A tyrosine on a helix, with leucines and charged side chains for company, marks the site we are considering on our target, a STAS/SEC14 domain-containing protein from Colwellia. The binder is a nanobody. Every structure and binding outcome here is computed by a predictive model, and none is measured.

Target sequence: MESHGNYKIELVRNVVHIYPSGGFNEQGVQQLNEEIVKIAPLKIAWALLAHPQDSAGLTPEAVDEIVKFFNYISTLNCVAVGIEVSSTWQGILEKSIVGNVNIPVYINNDLSSFEHLIMQKLDRAK

Starting binder: QVQLVESGGGLVQVGGSLRLSCVVSGSDFSVKIVGWYRQAPGKRREMVADINPIDDIKYAGSVKGRFTISRDNAKKTSYLQMNNVKPEDTGVYYCRLSGVSSYWGQGTQVTVSS

Folding the sequences together gives this model.
């Protein structure tokens, strides 16, 4: 099965930012997840901040992959995840992710509502 | 396609040493957990050792101090150095690549003889 999904990724201090666009299948999510682990500063506290565009959707398998991945990176010094999404996606992602992941996952369309919480988590993990 | 190929198994005398290798292809080796498991006849497959991307290592109590796991990300290879082997170390040794999804090799037989 071919991977689907476009993304940009960058590291800003201890925060890995991803900018996914288009639809993602399970293989596309796996490819993105591998790139996140490659760039992240795994030996110190870090956080993941996603800025997805386009609501082309995620397959159920891709959502399952995301949950497993967030739990995996929690073992690699990731202390929090933020997802900046429209209100349409917020409810879907909250049902699928929050409660199933063992680190804080903040999901909101307003980055300012949770960005400081991520920074607090990074500071406290020092 | 992810493939794991174990090698280095064979016959070894009690108290001796053996080094197993696992070569991985088709996956980004450096971002995964690499582990070694073994299965003796009539027993369940058990963890022997694993190592994660930040070099946190875990050993089964029965092998701690005698076995050493390592990895070489450039060669996409994990090694299991088995020292001071005992009869209970006899079994098929499997390499595992994990983290999110799990992948297994075909196994390599280790037989400890007196």
């Amino acid at each position: 099965m071919e991977s689907h999904g476009n993304y940009k990724i960058e590291l800003v201090r201890n925060v890995v930012h991803i900018y996914p666009s288009g639809g993602f299948n399970e293989q596309g999510v796996q490819q993105l997840n591998e790139e996140i682990v490659k760039i992240a500063p795994l030996k110190i506290a870090w956080a993941l901040l996603a800025h997805p565009q386009d609501s082309a959707g995620l397959t159920p398998e891709a959502v399952d992959e995301i949950v497993k991945f967030f739990n995996y990176i929690s073992t690699l010094n990731c202390v929090a995840v933020g997802i900046e999404v429209s209100s349409t996606w917020q409810g879907i992602l909250e049902k699928s992710i929050v409660g199933n992941v063992n680190i804080p996952v903040y999901i909101n369309n307003d980055l300012s509502s949770f960005e400081h919480l991520i920074m607090q988590k990074l500071d406290r993990a020092k | 396609q992810v493939q794991l190929v174990e090698s280095g198994g064979g016959l070894v005398q009690v108290g001796g040493s053996l080094r197993l290798s696992c070569v991985v292809s088709g996956s980004d080796f450096s971002v995964k957990i690499v582990g070694w498991y073994r299965q003796a006849p009539g027993k369940r497959r058990e963890m022997v050792a694993d190592i994660n991307p930040i070099d946190d290592i875990k050993y089964a109590g029965s092998v701690k101090g005698r076995f050493t796991i390592s990895r070489d990300n450039a060669k996409k290879t994990s090694y299991l150095q088995m020292n001071n082997v005992k009869p209970e170390d006899t079994g098929v040794y499997y390499c595992r690549l994990s983290g999110v999804s799990s992948y297994w090799g075909q196994g390599t037989q280790v037989t400890v003889s007196s």

Numbering runs sequentially along each chain, not by an antibody scheme. Mutations are always in the binder, and each mutant is made from and compared with the running best.

May I ask whether tryptophan in place of Pro53, a CDR2 residue resting against the target's Tyr72 and Leu76, is bad news for binding?

Prediction: Yes, very bad news. The mutant cannot be placed reliably on the target, so there are no contacts to read. The large ring may not fit where compact proline sits.

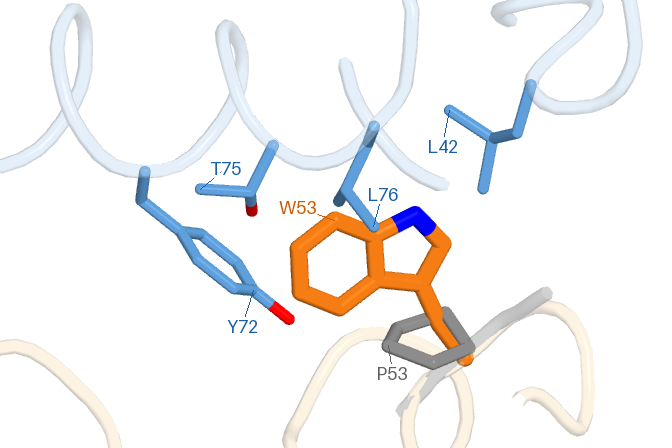
Tryptophan in place of Pro53, overlaid on the earlier pose, with the old side chain gray, the new one orange and the target's Leu42, Tyr72, Thr75 and Leu76 blue. Here and below, any dashes link polar atoms that lie close in one sampled model; only those that persist from model to model count as bonds in the text.

In CDR1, Ile33 leans on the target's Tyr72, while Ser98 in CDR3 has no lasting contact. Does threonine in place of each leave binding unchanged?

Prediction: No, predicted binding goes up, and this mutant becomes the running best. Thr33 makes a backbone hydrogen bond to Tyr72, which Thr98 only grazes. The binder's Asn52 bonds to the backbone of target Thr75, and its Val100 trades target Lys68 for Gln30 and Asn33. The loops may settle differently, though this pair alone cannot tell us which threonine matters.

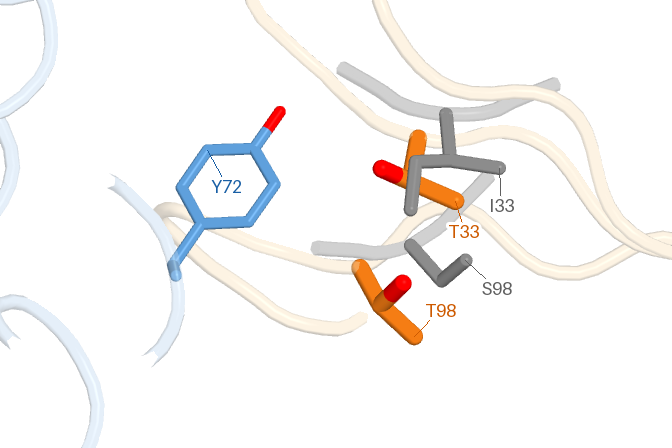
Threonines in place of Ile33 and Ser98, with the target's Tyr72.

Ile54 in CDR2 touches the target's Leu42 and Leu76, and Val100 in CDR3 touches its Gln30, Asn33, Glu34 and Tyr72. What happens with threonine in place of Ile54 and tyrosine in place of Val100?

Prediction: Binding is expected to deteriorate sharply. Thr54 meets target Leu42 and Lys43 but leaves Leu76, Tyr100 shifts toward target Lys68 and Phe69, and the binder's Asn52 loses its hydrogen bond. Lost hydrophobic contact, added bulk or both could be responsible.

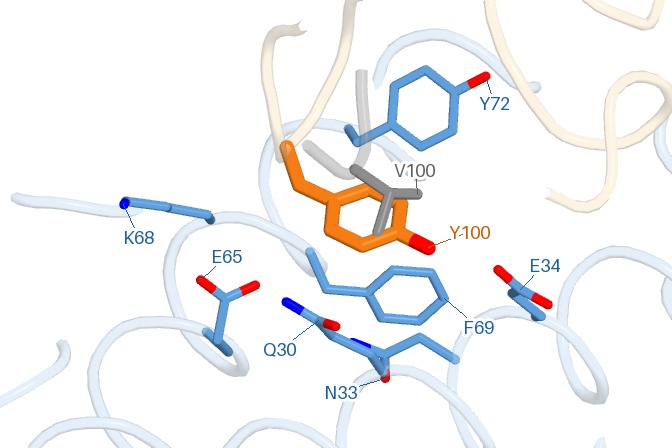
Tyrosine in place of Val100, with the old binder overlaid on the new pose, near the target's Asn33, Lys68, Phe69 and Tyr72.

Asp28 in CDR1 forms a salt bridge with the target's Lys38, and Ser102 in CDR3 has no regular partner. Could you check whether serine in place of Asp28, with aspartate in place of Ser102, gives the target a stronger partner?

Prediction: Yes, a stronger one in the model, and both mutations are kept. Ser28 hydrogen-bonds to target Glu34 and Lys38, while Asp102 finds no stable contact. A neutral hydroxyl plausibly suits these opposite charges better than an acid, although neither mutation is tested alone.

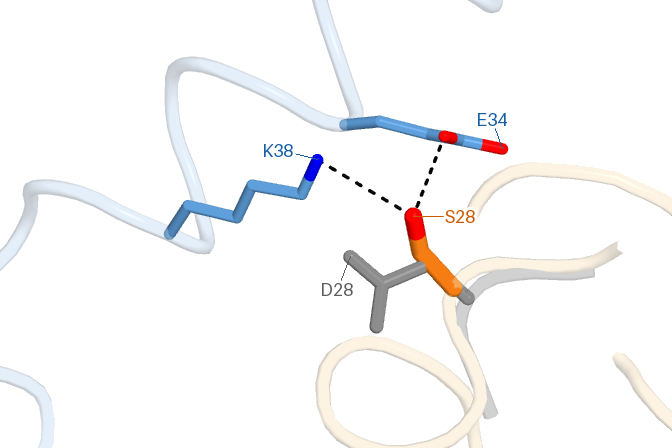
Serine in place of Asp28, with the target's Glu34 and Lys38.

Lys32 in CDR1 makes a salt bridge with the target's Glu34. If you don't mind my asking, is tyrosine in place of Lys32 bad news?

Prediction: No, it is good news for predicted binding, and Tyr32 joins the running best. It both hydrogen-bonds to Glu34 and lies against it, while the binder's Ser101 and Tyr103 gain contacts with target Gln30. A ring with a polar tip seems to offer more here than a flexible charge.

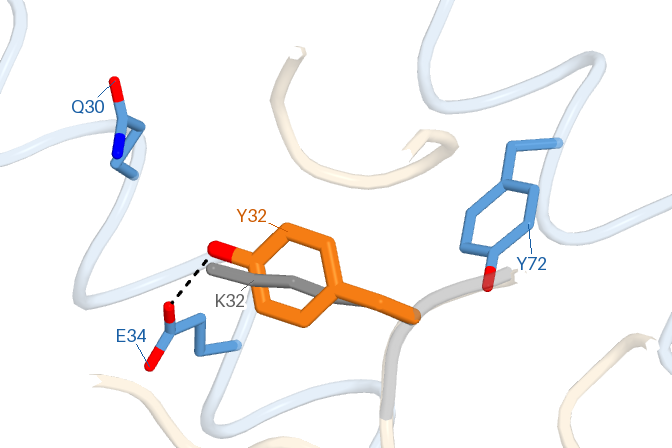
Tyrosine in place of Lys32, with the target's Gln30, Glu34 and Tyr72.

Tyr32 now holds the target's Glu34, and Ser101 in CDR3 touches its Gln30. Does proline in place of both Tyr32 and Ser101 leave binding unchanged?

Prediction: No, computed binding goes far down, and no trustworthy arrangement of the complex emerges. Proline cannot supply tyrosine's hydroxyl, and its constrained backbone might distort either loop.

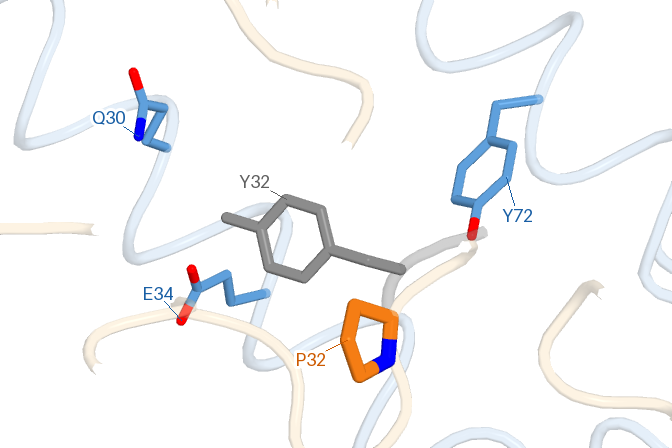
Proline in place of Tyr32, overlaid on the earlier pose, with the target's Gln30, Glu34 and Tyr72.

Pro53 sits against the target's Tyr72 and Leu76, and Val100 against its Asn33, Glu34 and Tyr72. What happens when the binder carries tryptophan in place of both Pro53 and Val100?

Prediction: Modelled binding deteriorates greatly. Trp53 reaches target Leu42, Thr75 and Leu76, and Trp100 spreads widely, hydrogen-bonding to target Gln30 and Glu65. Yet the binder's Ser28 and Val31 both let go of target Lys38. The added bulk may win its contacts by unseating CDR1.

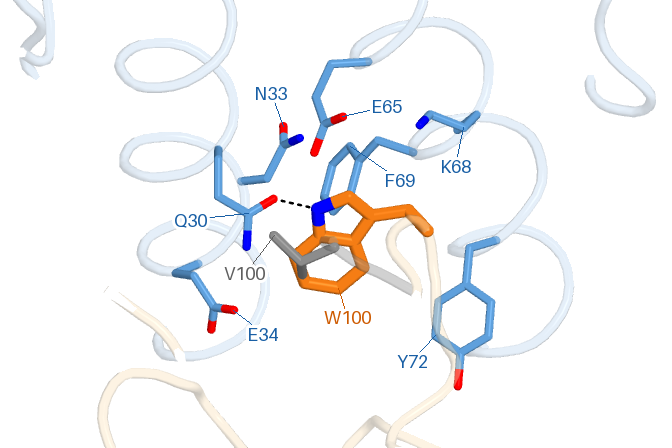
Tryptophan in place of Val100, near the target's Gln30, Glu34, Glu65 and Tyr72.

Tyr32 bonds to the target's Glu34, and Asn52 in CDR2 rests on its Leu76. Would you check whether phenylalanine in place of Tyr32, with aspartate in place of Asn52, makes a stronger partner than the running best?

Prediction: No, a weaker one is expected. Phe32 still lies against Glu34 but cannot hydrogen-bond, and Asp52 hardly reaches Leu76. The cost could come from the missing hydroxyl or from a charge beside leucine.

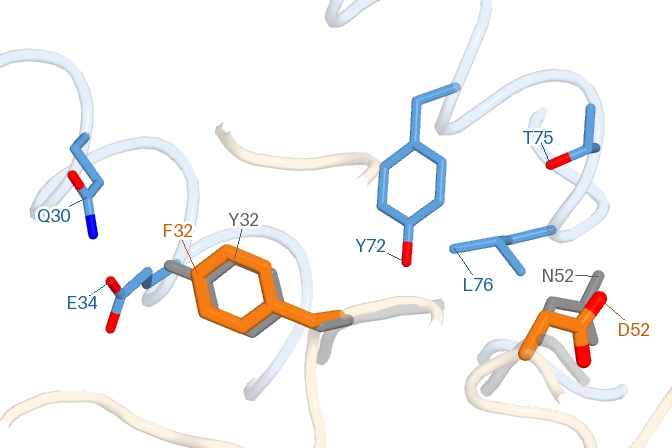
Phenylalanine in place of Tyr32 and aspartate in place of Asn52, near the target's Glu34, Tyr72 and Leu76.

May I ask whether phenylalanine in place of Ser101, which touches the target's Gln30, is bad news?

Prediction: No, neither good nor bad for modelled binding, so serine stays. Phe101 keeps Gln30 and adds target Glu26, but a hydrophobic ring probably gains little from such polar neighbours.

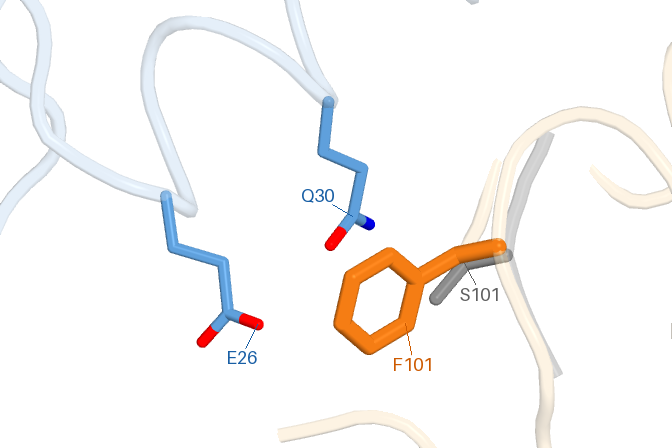
Phenylalanine in place of Ser101, with the target's Glu26 and Gln30.

Does tryptophan in place of Tyr32, the ring that lies against and bonds to the target's Glu34, leave binding unchanged?

Prediction: No, predicted binding drops steeply. Trp32 keeps both interactions and even reaches target Tyr72, but the binder's Val100 loses Glu34 and its Ser101 loses target Gln30. The larger ring may push CDR3 aside, so the hydrogen bond alone appears insufficient.

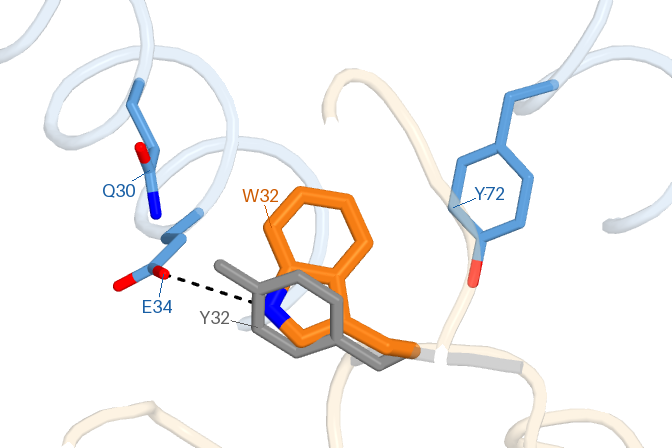
Tryptophan in place of Tyr32, with the target's Gln30, Glu34 and Tyr72.

Thr98 only brushes the target's Tyr72. What happens when the binder carries the original serine in place of Thr98?

Prediction: Binding is expected to stay about level, and Thr98 is retained. Serine makes the same faint contact. This suggests that Thr33 supplies the gain seen with the two threonines.

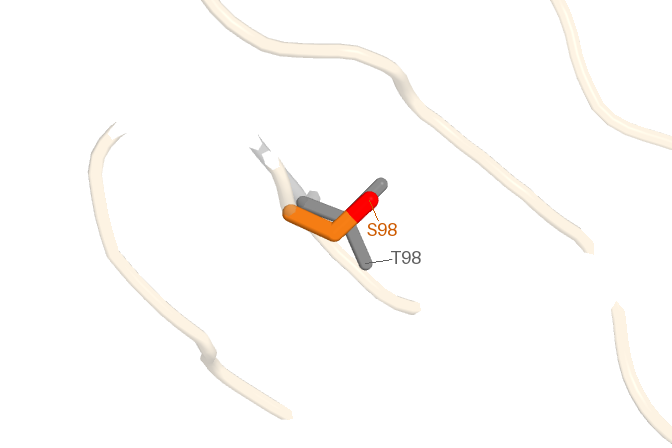
Serine in place of Thr98, with no target residue near enough to be drawn.

Ile54 nestles against the target's Leu42 and Leu76. If you have a moment, does leucine in place of Ile54 give the target a stronger partner?

Prediction: No, a roughly equivalent one in the model, so isoleucine stays. Leu54 holds both leucines and adds target Lys43. Either hydrophobic shape seems to suit this patch.

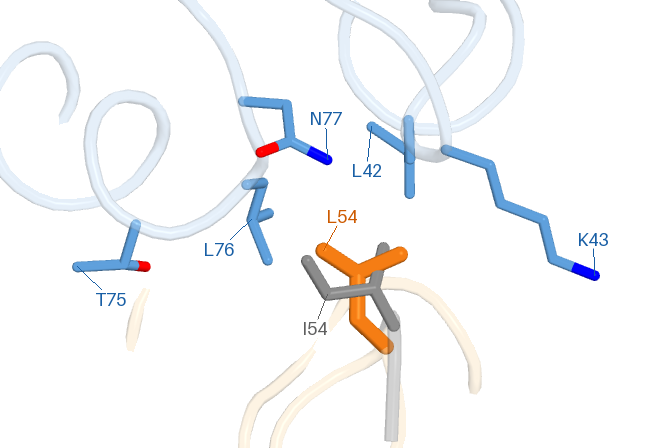
Leucine in place of Ile54, near the target's Leu42, Lys43 and Leu76.

Tyr32 bonds to the target's Glu34, and Thr33 has a backbone bond to its Tyr72. I would like to ask whether isoleucine in place of both Tyr32 and Thr33 is bad news.

Prediction: Yes, very bad news for computed binding. Ile32 abandons Glu34 and just skims Tyr72, while Ile33 touches Tyr72 without the hydrogen bond. Hydrophobic contact apparently fails to replace these polar links.

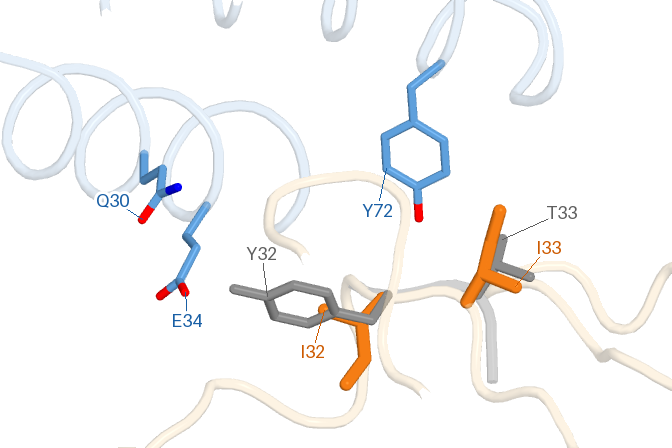
Isoleucines in place of Tyr32 and Thr33, with the target's Gln30, Glu34 and Tyr72.

Start again from those bonds to the target's Glu34 and Tyr72. Does asparagine in place of Tyr32, with phenylalanine in place of Thr33, leave binding unchanged?

Prediction: No, modelled binding falls a long way. Phe33 keeps the backbone bond and leans on Tyr72, but Asn32 loses Glu34, and the binder's Ser101 and Tyr103 release target Gln30. Asparagine may be too short, though phenylalanine's bulk could also contribute.

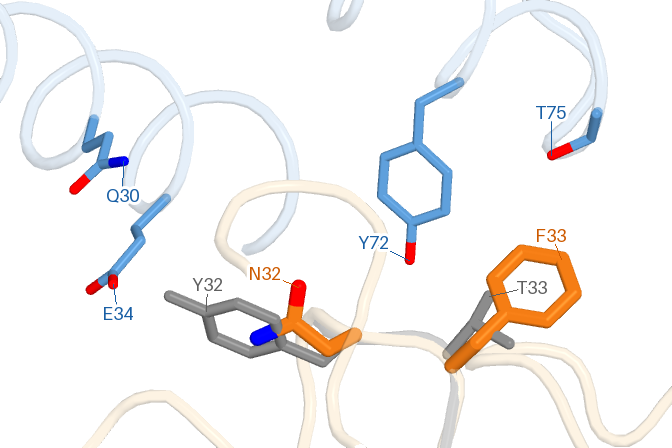
Asparagine in place of Tyr32 and phenylalanine in place of Thr33, with the target's Gln30, Glu34, Tyr72 and Thr75.

Gly99 in CDR3 scarcely meets the target's Tyr72. What happens to binding with tryptophan in place of Gly99?

Prediction: It is expected to deteriorate badly. Trp99 lies against target Lys68 and Tyr72, while the binder's Ser101 loses target Gln30. These contacts hardly explain so large a drop; perhaps the loop needs glycine's small size or flexibility.

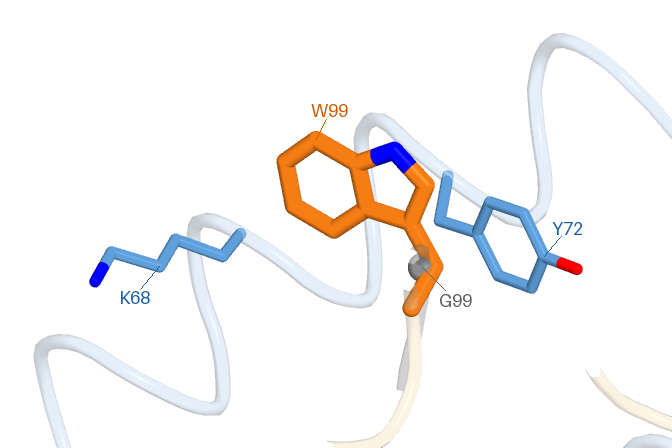
Tryptophan in place of Gly99, with the target's Lys68 and Tyr72.

Val100 contacts the target's Asn33, Glu34 and Tyr72. Could you check for me whether proline in place of Val100 makes a stronger partner than the running best?

Prediction: No, a comparable one is predicted, and valine stays. Pro100 keeps those contacts and adds a backbone hydrogen bond to target Asn33, while the binder's Tyr103 loses its bond to target Gln30. Gain and loss may cancel.

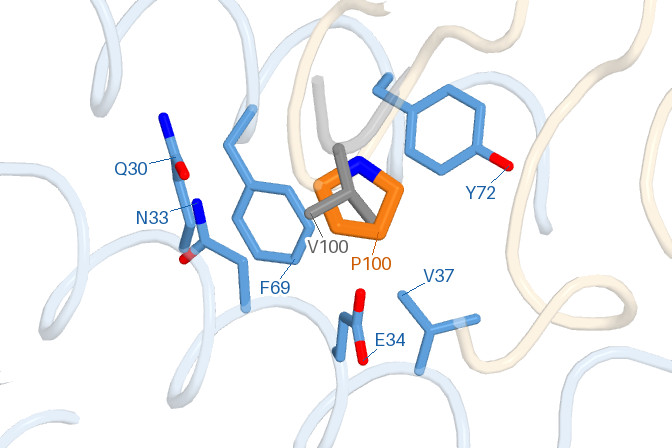
Proline in place of Val100, near the target's Gln30, Asn33, Glu34 and Tyr72.

The best design overall therefore carries Ser28, Tyr32, Thr33, Thr98 and Asp102. It is predicted to bind far better than the starting nanobody, with a confidently modelled interface.

Final binder: QVQLVESGGGLVQVGGSLRLSCVVSGSSFSVYTVGWYRQAPGKRREMVADINPIDDIKYAGSVKGRFTISRDNAKKTSYLQMNNVKPEDTGVYYCRLTGVSDYWGQGTQVTVSS

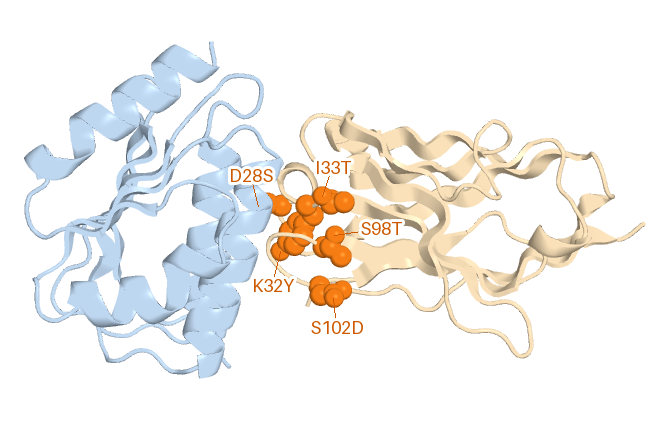
The whole final complex, with the target pale blue, the binder pale orange and the side chains that differ from the start as orange spheres.

So what does this target want? In CDR1, the predictions favor neutral hydrogen-bonding residues: a small Ser28 between target Glu34 and Lys38, Tyr32 against Glu34, and Thr33 with a backbone bond to target Tyr72. The binder's Val31 adds another backbone bond to that tyrosine and covers target Glu34, Val37 and Lys38. Position 32 seems to need both a polar tip and a ring of moderate size.

In CDR2, they favor compact Pro53 and a hydrophobic isoleucine or leucine at 54, facing the target's Leu42 and Leu76, with neutral Asn52 alongside. In CDR3, they favor Gly99 and a compact valine or proline at 100, while Ser101 and Tyr103 meet target Gln30. Serine at 98 and phenylalanine at 101 are tolerated.

What they disfavor most clearly is excess bulk. Tryptophan alone at binder position 32, 53 or 99 sharply lowers predicted binding, and large aromatics at 100 appear only in double mutants that fare poorly. Here, an extra contact seems worth little if it disturbs the fit of the neighbouring loop.